# Fitting a nanobody to Burkholderia MotB

This site on the Burkholderia flagellar motor protein MotB posed a mixed chemical problem. Strands offered backbone hydrogen bonds and a tyrosine ring, while neighbouring helices placed a methionine near charges of both signs. A binder had to cover the greasy parts without stranding the polar ones.

Target sequence: MMATIGRTIAASVPGAYVQVVGYTDNVPAGAISRGNNQALSEARAREVARIFAAAGVPMQNISATGQGDADPLADNGTAPGRSRNRRVEVTVSN

Starting nanobody, numbered sequentially along the chain: QVKLEESGGGSVQTGGSLRLTCAASGRTSSIDPMGWFRQAPGKEREFVSGIDSSGDLIGYADSVKGRFTISRDNAKNTVDLQMNSLKPEDTAIYYCAAPGPRNRQMRRDRAEYWGQGTQVTVSS

Folding the sequences together gives this model.
Amino acid sequence: MMATIGRTIAASVPGAYVQVVGYTDNVPAGAISRGNNQALSEARAREVARIFAAAGVPMQNISATGQGDADPLADNGTAPGRSRNRRVEVTVSN
Amino acid sequence: QVKLEESGGGSVQTGGSLRLTCAASGRTSSIDPMGWFRQAPGKEREFVSGIDSSGDLIGYADSVKGRFTISRDNAKNTVDLQMNSLKPEDTAIYYCAAPGPRNRQMRRDRAEYWGQGTQVTVSS
């Protein structure tokens, strides 16, 4: 799915700037720390950035950052809500 | 809070090689990606190459592809630019640069941290 999005950006919006922001739910990654959720969200964003670069988006036009468990979309108290919060948000501008 | 220092610049003849090193110090855990810009006389700074913290996301300007190789050593907080097959048009001040934490595109207008620059001169 992300590879197709990357190819579309590269082909249809040449010169586009792409911002990729990763998120987690509020469950600590590993035993204890919100710092682990920050690192996990960063890693999610970098993985999507790699897919976009491989699909033809110039590396210099991609920003990959993580926000940990910030800005939940849904209720972290439920499994479906947590699943929706574990996400990557992509913004394309030109 | 982040300091970038370049080394390795100098003068070489056409066809020569140089290796630039950028050393990062300070709050280096927030620096990702890192890379190089250059500014030739009378020109604007332009992107040369960038590399992310994993080493897997690498970019090059078209003018240097196949001649320049970027690499990163996270244990030393350094990024190297190996410049082979140098041409007079590669003459420039080379700057190490990194974006800020909120937007990490390697763009001239997004880079928040800049080194002082190191001169590379390529003679015919």

All structures were computer models, and effects on binding were predicted from them rather than measured.

Initially, the binder's CDR3 loop lay along the strands, CDR1 and CDR2 faced the helices, and framework Phe47 rested against MotB's Gln60. Each candidate was made from the best design so far, called the parent sequence.

## Proline 33 to asparagine, serine 54 to alanine, glutamine 105 to phenylalanine

Pro33 in CDR1 rested on target Met59, and Ser54 in CDR2 grazed target Arg50. Gln105 in CDR3 lay against MotB's Tyr17, Asn61, Ile62 and Ser63, hydrogen bonding to the backbone of Val18 and Asn61.

The swaps were predicted to improve binding and were carried forward. Phe105 gave up the hydrogen bonds but extended its packing to target Val18 and Gln19, while Asn33 and Ala54 made only light contact. The broad ring plausibly suited the strand surface, though its contribution was not isolated.

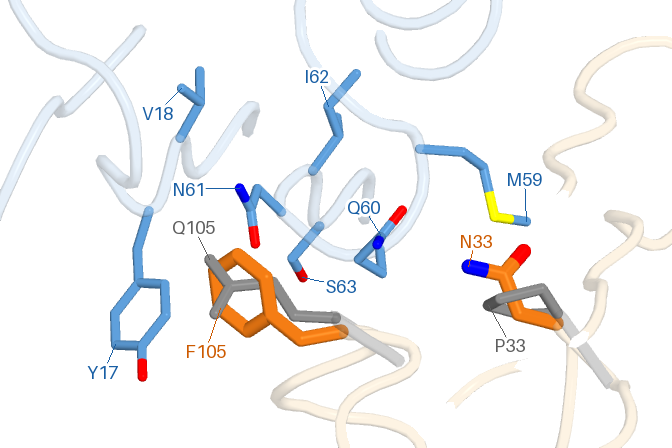
Glutamine 105 to phenylalanine and proline 33 to asparagine, with old side chains gray, new ones orange, and target residues including Tyr17 and Met59 blue. Only one of the repeated predictions is pictured each time, with dashes for its possible hydrogen bonds; the text goes by what most predictions agree on, which may be fewer bonds.

## Serine 53 to threonine, proline 101 to valine

Ser53 in CDR2 and Pro101 in CDR3 brushed MotB's Arg46 and Thr65, respectively. Predicted affinity was essentially unchanged, so the parent sequence stayed. Thr53 had no steady partner and Val101 remained peripheral, suggesting that neither mattered much.

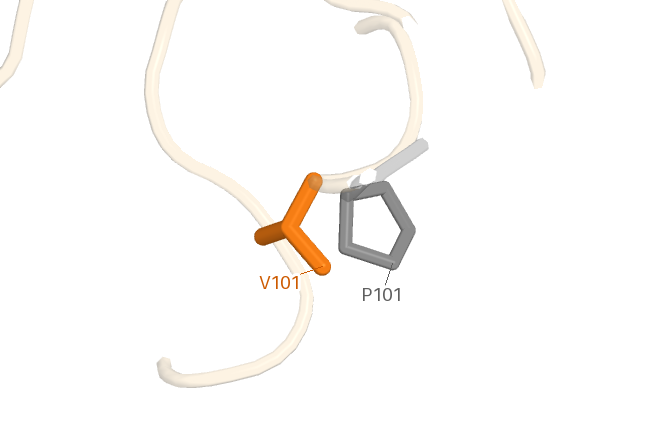
Proline 101 to valine, with no target residue near enough to draw.

## Arginine 104 to phenylalanine, phenylalanine 105 to isoleucine, aspartate 109 to methionine

In CDR3, Arg104 formed a salt bridge with target Glu42 and hydrogen bonds with target Ser63 and Ala64. Phe105 covered the strands, and Asp109 grazed target Tyr17.

This candidate was expected to reduce affinity sharply, and no reliable binding pose emerged. Losing the charge pair and the ring at 105 together may have unseated the loop.

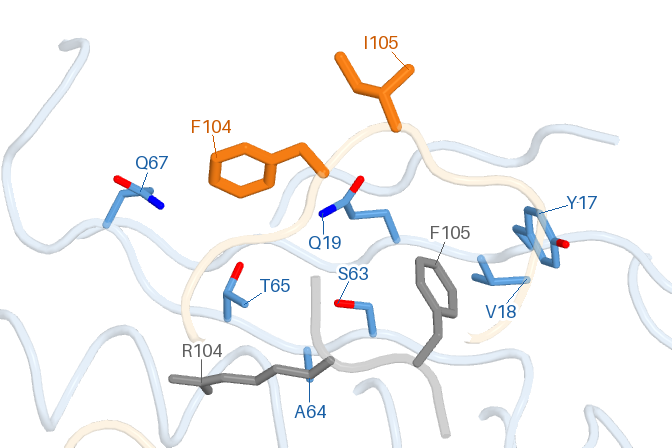
Arginine 104 to phenylalanine and phenylalanine 105 to isoleucine, overlaid on the parent pose near target Tyr17 and Ser63.

## Phenylalanine 105 to tyrosine, arginine 107 to serine

Near Phe105 on the strands, CDR3's Arg107 hydrogen bonded to MotB's Tyr17 and Asn61 and leaned on Gln60. Predicted binding hardly moved, and neither swap was kept. Tyr105 preserved most of the ring's packing, while Ser107 hydrogen bonded to target Tyr17 and the Gln60 backbone, probably an even trade.

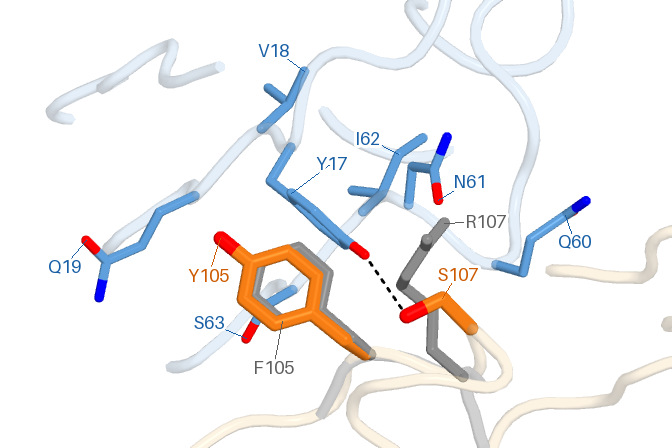
Phenylalanine 105 to tyrosine and arginine 107 to serine, beside target Tyr17, Gln60 and Asn61.

## Aspartate 32 to tyrosine, asparagine 103 to glutamine

Asp32 in CDR1, originally salt bridged to target Arg46, now only skimmed it. Asn103 in CDR3 hydrogen bonded to target Gln19.

Predicted affinity was higher, and both swaps joined the parent sequence. Tyr32 merely brushed target Glu42, as Gln103 did target Gln19 and Ser63, so the contacts did not explain the gain.

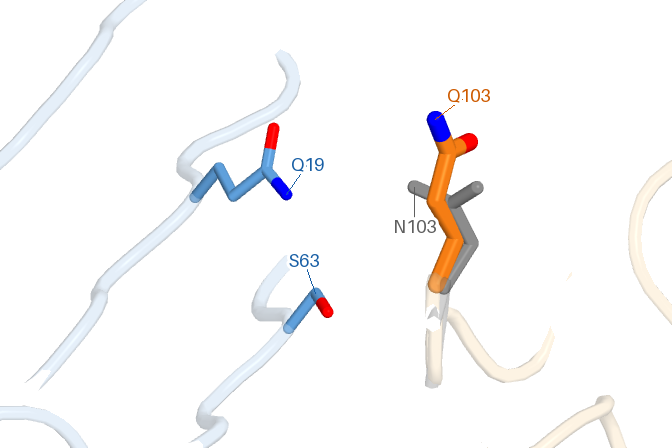
Asparagine 103 to glutamine, with target Gln19 and Ser63.

## Asparagine 33 to glutamine, aspartate 56 to glutamate, glycine 59 to isoleucine

The binder's Asn33 and CDR2 Gly59 lightly touched MotB's Met59, while Asp56 in CDR2 lay against target Arg50. The set was predicted to impair binding severely. The nanobody adopted another pose, with Glu56 at target Val88 and Ile59 at target Val90. Three larger side chains may have crowded the original interface.

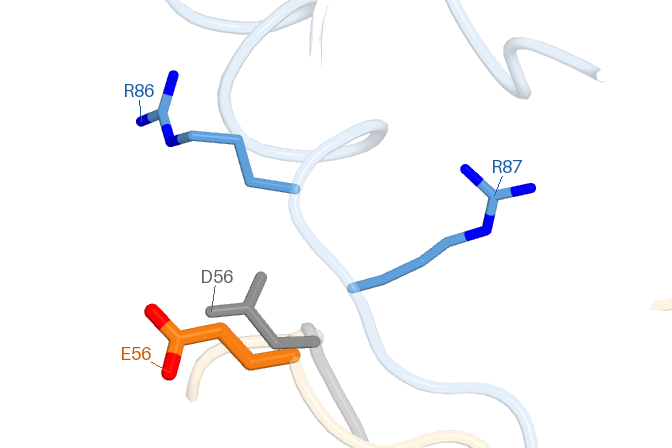
Aspartate 56 to glutamate near target Arg86 and Arg87, with the parent overlaid on the candidate's pose.

## Serine 53 to arginine, isoleucine 58 to threonine, phenylalanine 105 to serine

CDR2's Ser53 and Ile58 grazed target Arg46 and Met59, respectively, and Phe105 spanned the strands. Predicted affinity was far lower, with no dependable pose. Removing the ring and adding positive charge near target Arg46 were both plausible causes.

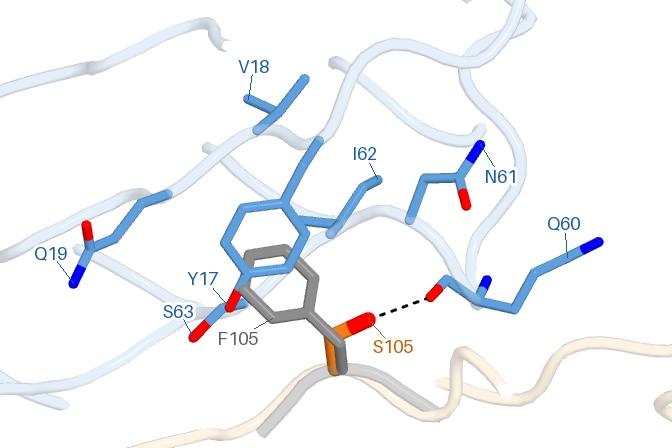
Phenylalanine 105 to serine, among target Tyr17, Val18 and Ile62.

## Aspartate 52 to asparagine, arginine 102 to serine, alanine 111 to isoleucine

Asp52 in CDR2 skimmed target Arg46 and Met59. In CDR3, Arg102 brushed target Gln19, Ser63 and Thr65, while Ala111 had no steady contact.

These swaps were expected to enhance affinity, and all were retained. Their own contacts stayed much the same, but Leu57 gained packing on target Ala49, Arg104 regained it on target Ser63, and Arg107 bonded to the backbone of target Gly15. The benefit may have come indirectly, through how the loops settled.

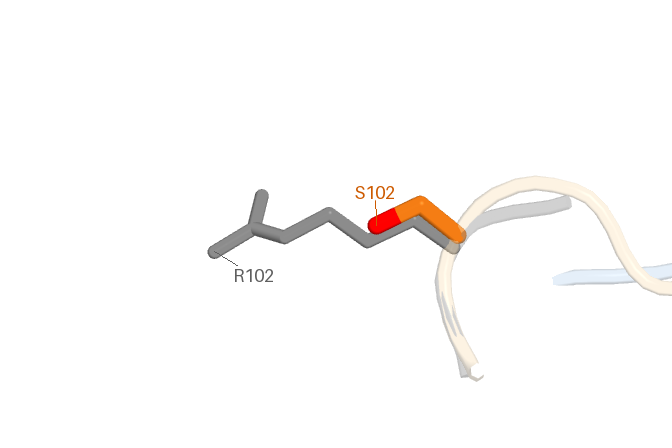
Arginine 102 to serine, with no target residue within drawing range.

## Arginine 104 to leucine, aspartate 109 to arginine

Arg104 paired with target Glu42, and Asp109 now hydrogen bonded to target Tyr17. Predicted affinity fell steeply, and the binder could not be placed reliably. Leucine cannot form a salt bridge, which likely hurt, although both candidates that replaced Arg104 also changed Asp109.

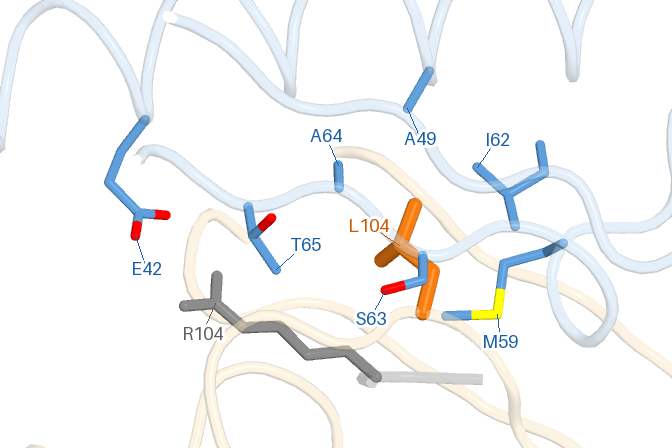
Arginine 104 to leucine, overlaid on the parent pose near target Glu42, Ser63 and Thr65.

## Leucine 57 to lysine, serine 102 to glycine

Leu57 in CDR2 nestled against MotB's Ala49 and Met59, while Ser102 skimmed the strands. The pair was predicted to impair binding greatly, leaving no convincing pose. Lysine would bring charge onto a nonpolar patch near two target arginines, and glycine may have loosened CDR3.

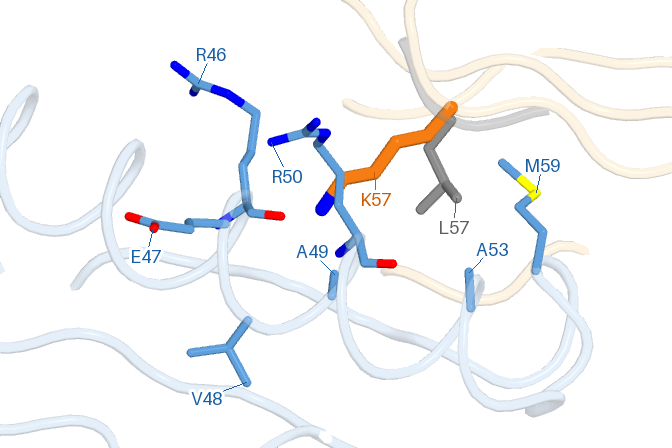
Leucine 57 to lysine, overlaid on the parent pose beside target Ala49, Arg50 and Met59.

## Serine 53 to aspartate, methionine 106 to asparagine, arginine 110 to tryptophan

Ser53 now lacked a steady partner. In CDR3, Met106 lay against target Met59 and Gln60, sharing a backbone hydrogen bond with the latter, and Arg110 leaned on target Tyr17.

Expected affinity was much lower, and the pose was uncertain. Short, polar asparagine probably could not reproduce methionine's packing, though tryptophan's bulk may also have interfered.

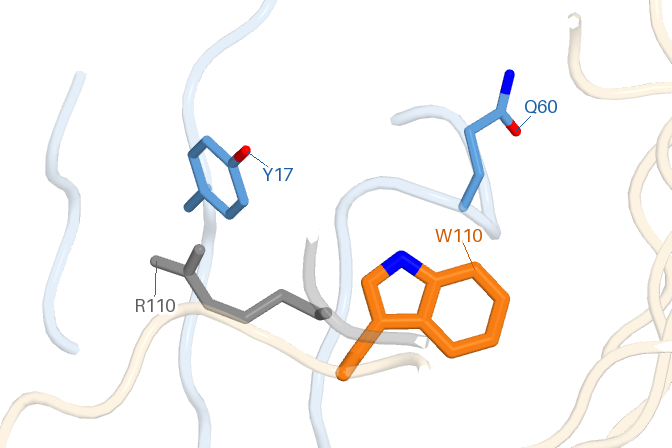
Arginine 110 to tryptophan, overlaid on the parent pose with target Tyr17 and Gln60.

## Isoleucine 51 to proline, aspartate 56 to glutamate, aspartate 109 to threonine

Ile51 in CDR2 grazed target Met59, Asp56 formed a salt bridge with target Arg50, and Asp109 bonded to target Tyr17. A large loss of affinity was predicted, without a trustworthy pose. Proline may have distorted the base of CDR2, and glutamate may have held its charge too far out.

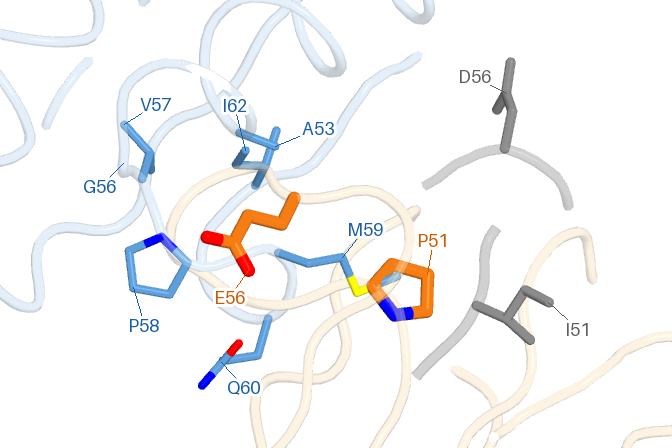
Isoleucine 51 to proline and aspartate 56 to glutamate, overlaid on the parent pose near target Ala53 and Met59.

## Serine 102 to alanine, arginine 107 to tyrosine

Ser102 touched the strands lightly, whereas Arg107 rested on MotB's Tyr17 and hydrogen bonded to Gly15 and Asn61. The swaps were expected to reduce affinity. Tyr107 kept the packing but neither bond, and binder Asp109 and Arg110 lost their interactions with target Tyr17, suggesting a disrupted polar network.

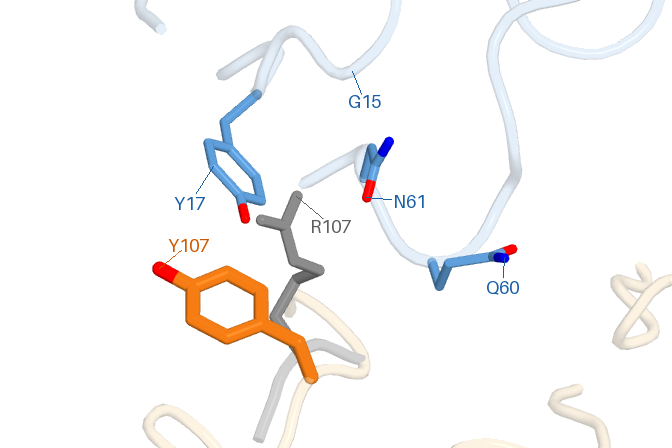
Arginine 107 to tyrosine, with target Gly15, Tyr17 and Asn61.

## Glycine 50 to leucine, methionine 106 to glutamine

Gly50 in CDR2 brushed target Met59, and Met106 covered that residue and neighbouring Gln60. Predicted binding was far weaker. In a different pose, Leu50 met target Ile5 and Gln106 had no steady partner. Crowding at 50 or polarity at 106 could have displaced the binder.

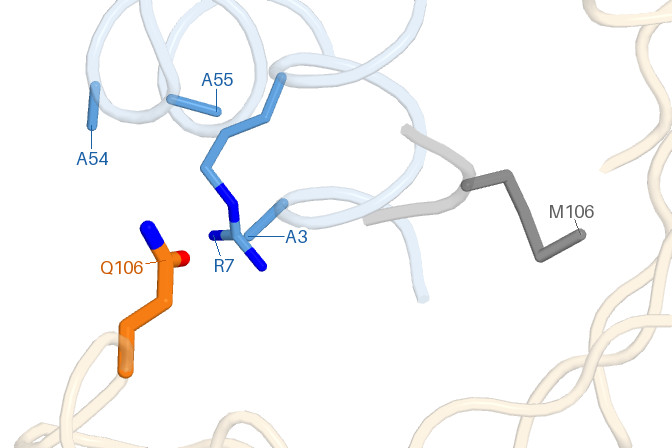
Methionine 106 to glutamine near target Ala3 and Arg7, with the parent overlaid on the candidate's pose.

## Serine 102 to aspartate, phenylalanine 105 to alanine, arginine 110 to histidine

Ser102 sat at the fringe of the strands that Phe105 covered, and Arg110 rested on target Tyr17. This combination was predicted to impair binding. Asp102 and His110 kept their predecessors' contacts, but Ala105 packed against only target Tyr17 and Asn61, and Asp109 lost its hydrogen bond. The missing ring seemed the likeliest cause.

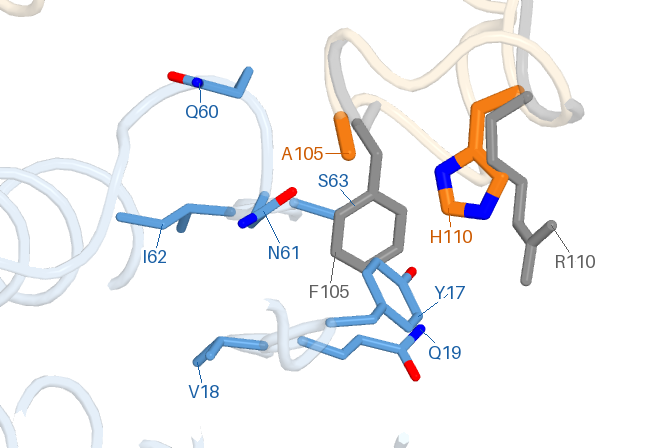
Phenylalanine 105 to alanine and arginine 110 to histidine, around target Tyr17 and Asn61.

## Leucine 57 to lysine, isoleucine 58 to phenylalanine

Leu57 covered target Ala49 and Met59, with Ile58 grazing the latter. Predicted affinity dropped heavily, and no pose was credible. This second result with Lys57 strengthened the suspicion that the patch disfavored positive charge, though lysine was never tested alone.

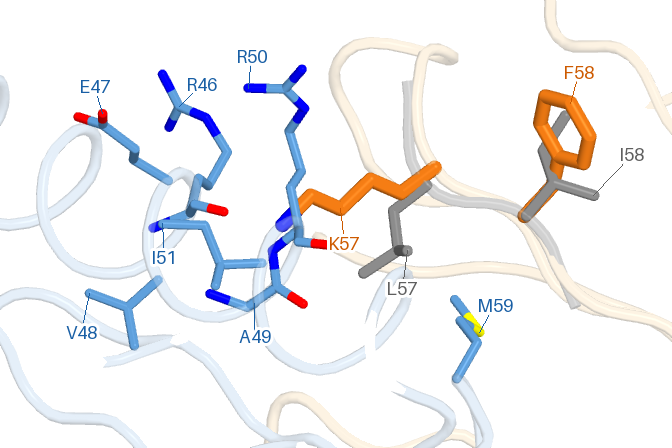
Leucine 57 to lysine and isoleucine 58 to phenylalanine, overlaid on the parent pose near target Ala49 and Met59.

## Proline 101 to alanine, aspartate 109 to asparagine

Pro101 skimmed target Thr65, and Asp109 hydrogen bonded to target Tyr17. Affinity was expected to stay level, so the parent sequence stood. Both contacts survived, suggesting that position 109 did not need a negative charge.

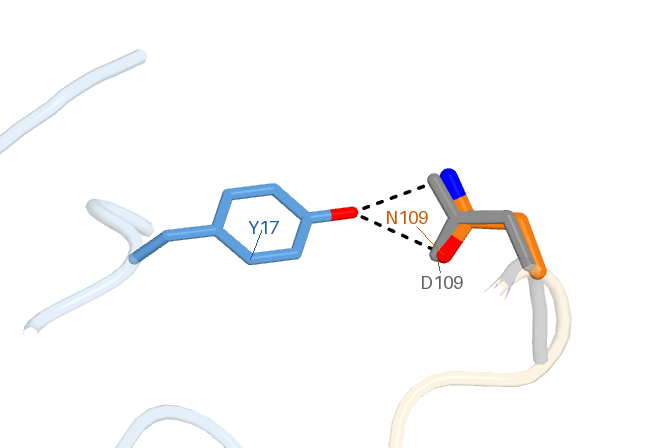
Aspartate 109 to asparagine, beside target Tyr17.

## Tyrosine 32 to threonine, asparagine 33 to isoleucine, asparagine 52 to valine

Tyr32 brushed target Glu42, Asn33 now rested on target Met59, and Asn52 grazed target Arg46 and Met59. The swaps were predicted to impair binding markedly.

Ile33 still met that methionine, but Met106 no longer did. Asp56 shifted from target Arg50 toward Arg46, and Arg104 lost its backbone bond to target Ser63. Three beta-branched residues may have reshaped the loops.

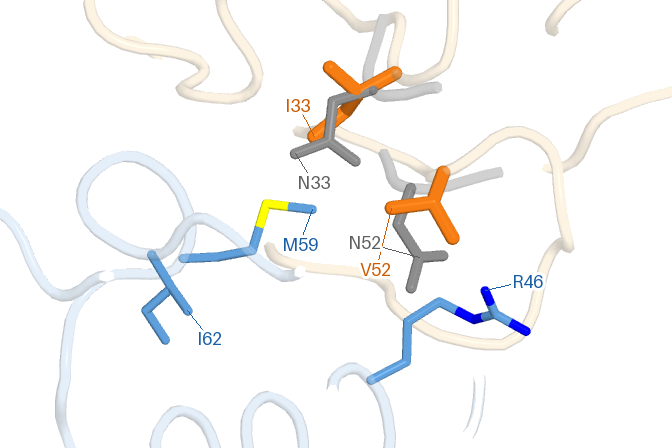
Asparagine 33 to isoleucine and asparagine 52 to valine, with target Arg46, Met59 and Ile62.

## The final design and what MotB wants

The best design carried Tyr32, Asn33, Asn52, Ala54, Ser102, Gln103, Phe105 and Ile111. Its interface was modelled with confidence, and its predicted affinity was far higher than at the start.

Final sequence: QVKLEESGGGSVQTGGSLRLTCAASGRTSSIYNMGWFRQAPGKEREFVSGINSAGDLIGYADSVKGRFTISRDNAKNTVDLQMNSLKPEDTAIYYCAAPGPSQRFMRRDRIEYWGQGTQVTVSS

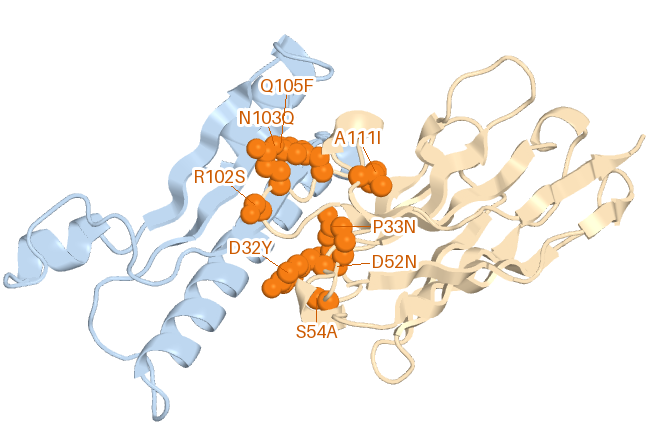
The final complex, with MotB pale blue, the nanobody pale orange and side chains that differ from the start as orange spheres.

The predictions favored an interface carried largely by CDR3: arginine at 104 for target Glu42, an aromatic ring at 105 across the strands, and methionine at 106 against target Met59 and Gln60. Around target Tyr17, they accepted hydrogen bonding from arginine or serine at 107 and aspartate or asparagine at 109. On the helices, they favored Asp56 opposite target Arg50, Leu57 on target Ala49 and Met59, and Asn33 beside that methionine.

Since swaps came in groups, individual blame remained an inference. Still, the predictions argued against hydrophobic replacements at 104, small residues at 105, polar amides at 106, tyrosine at 107, lysine at 57, glutamate at 56, and added bulk at the binder's Gly50 and Gly59.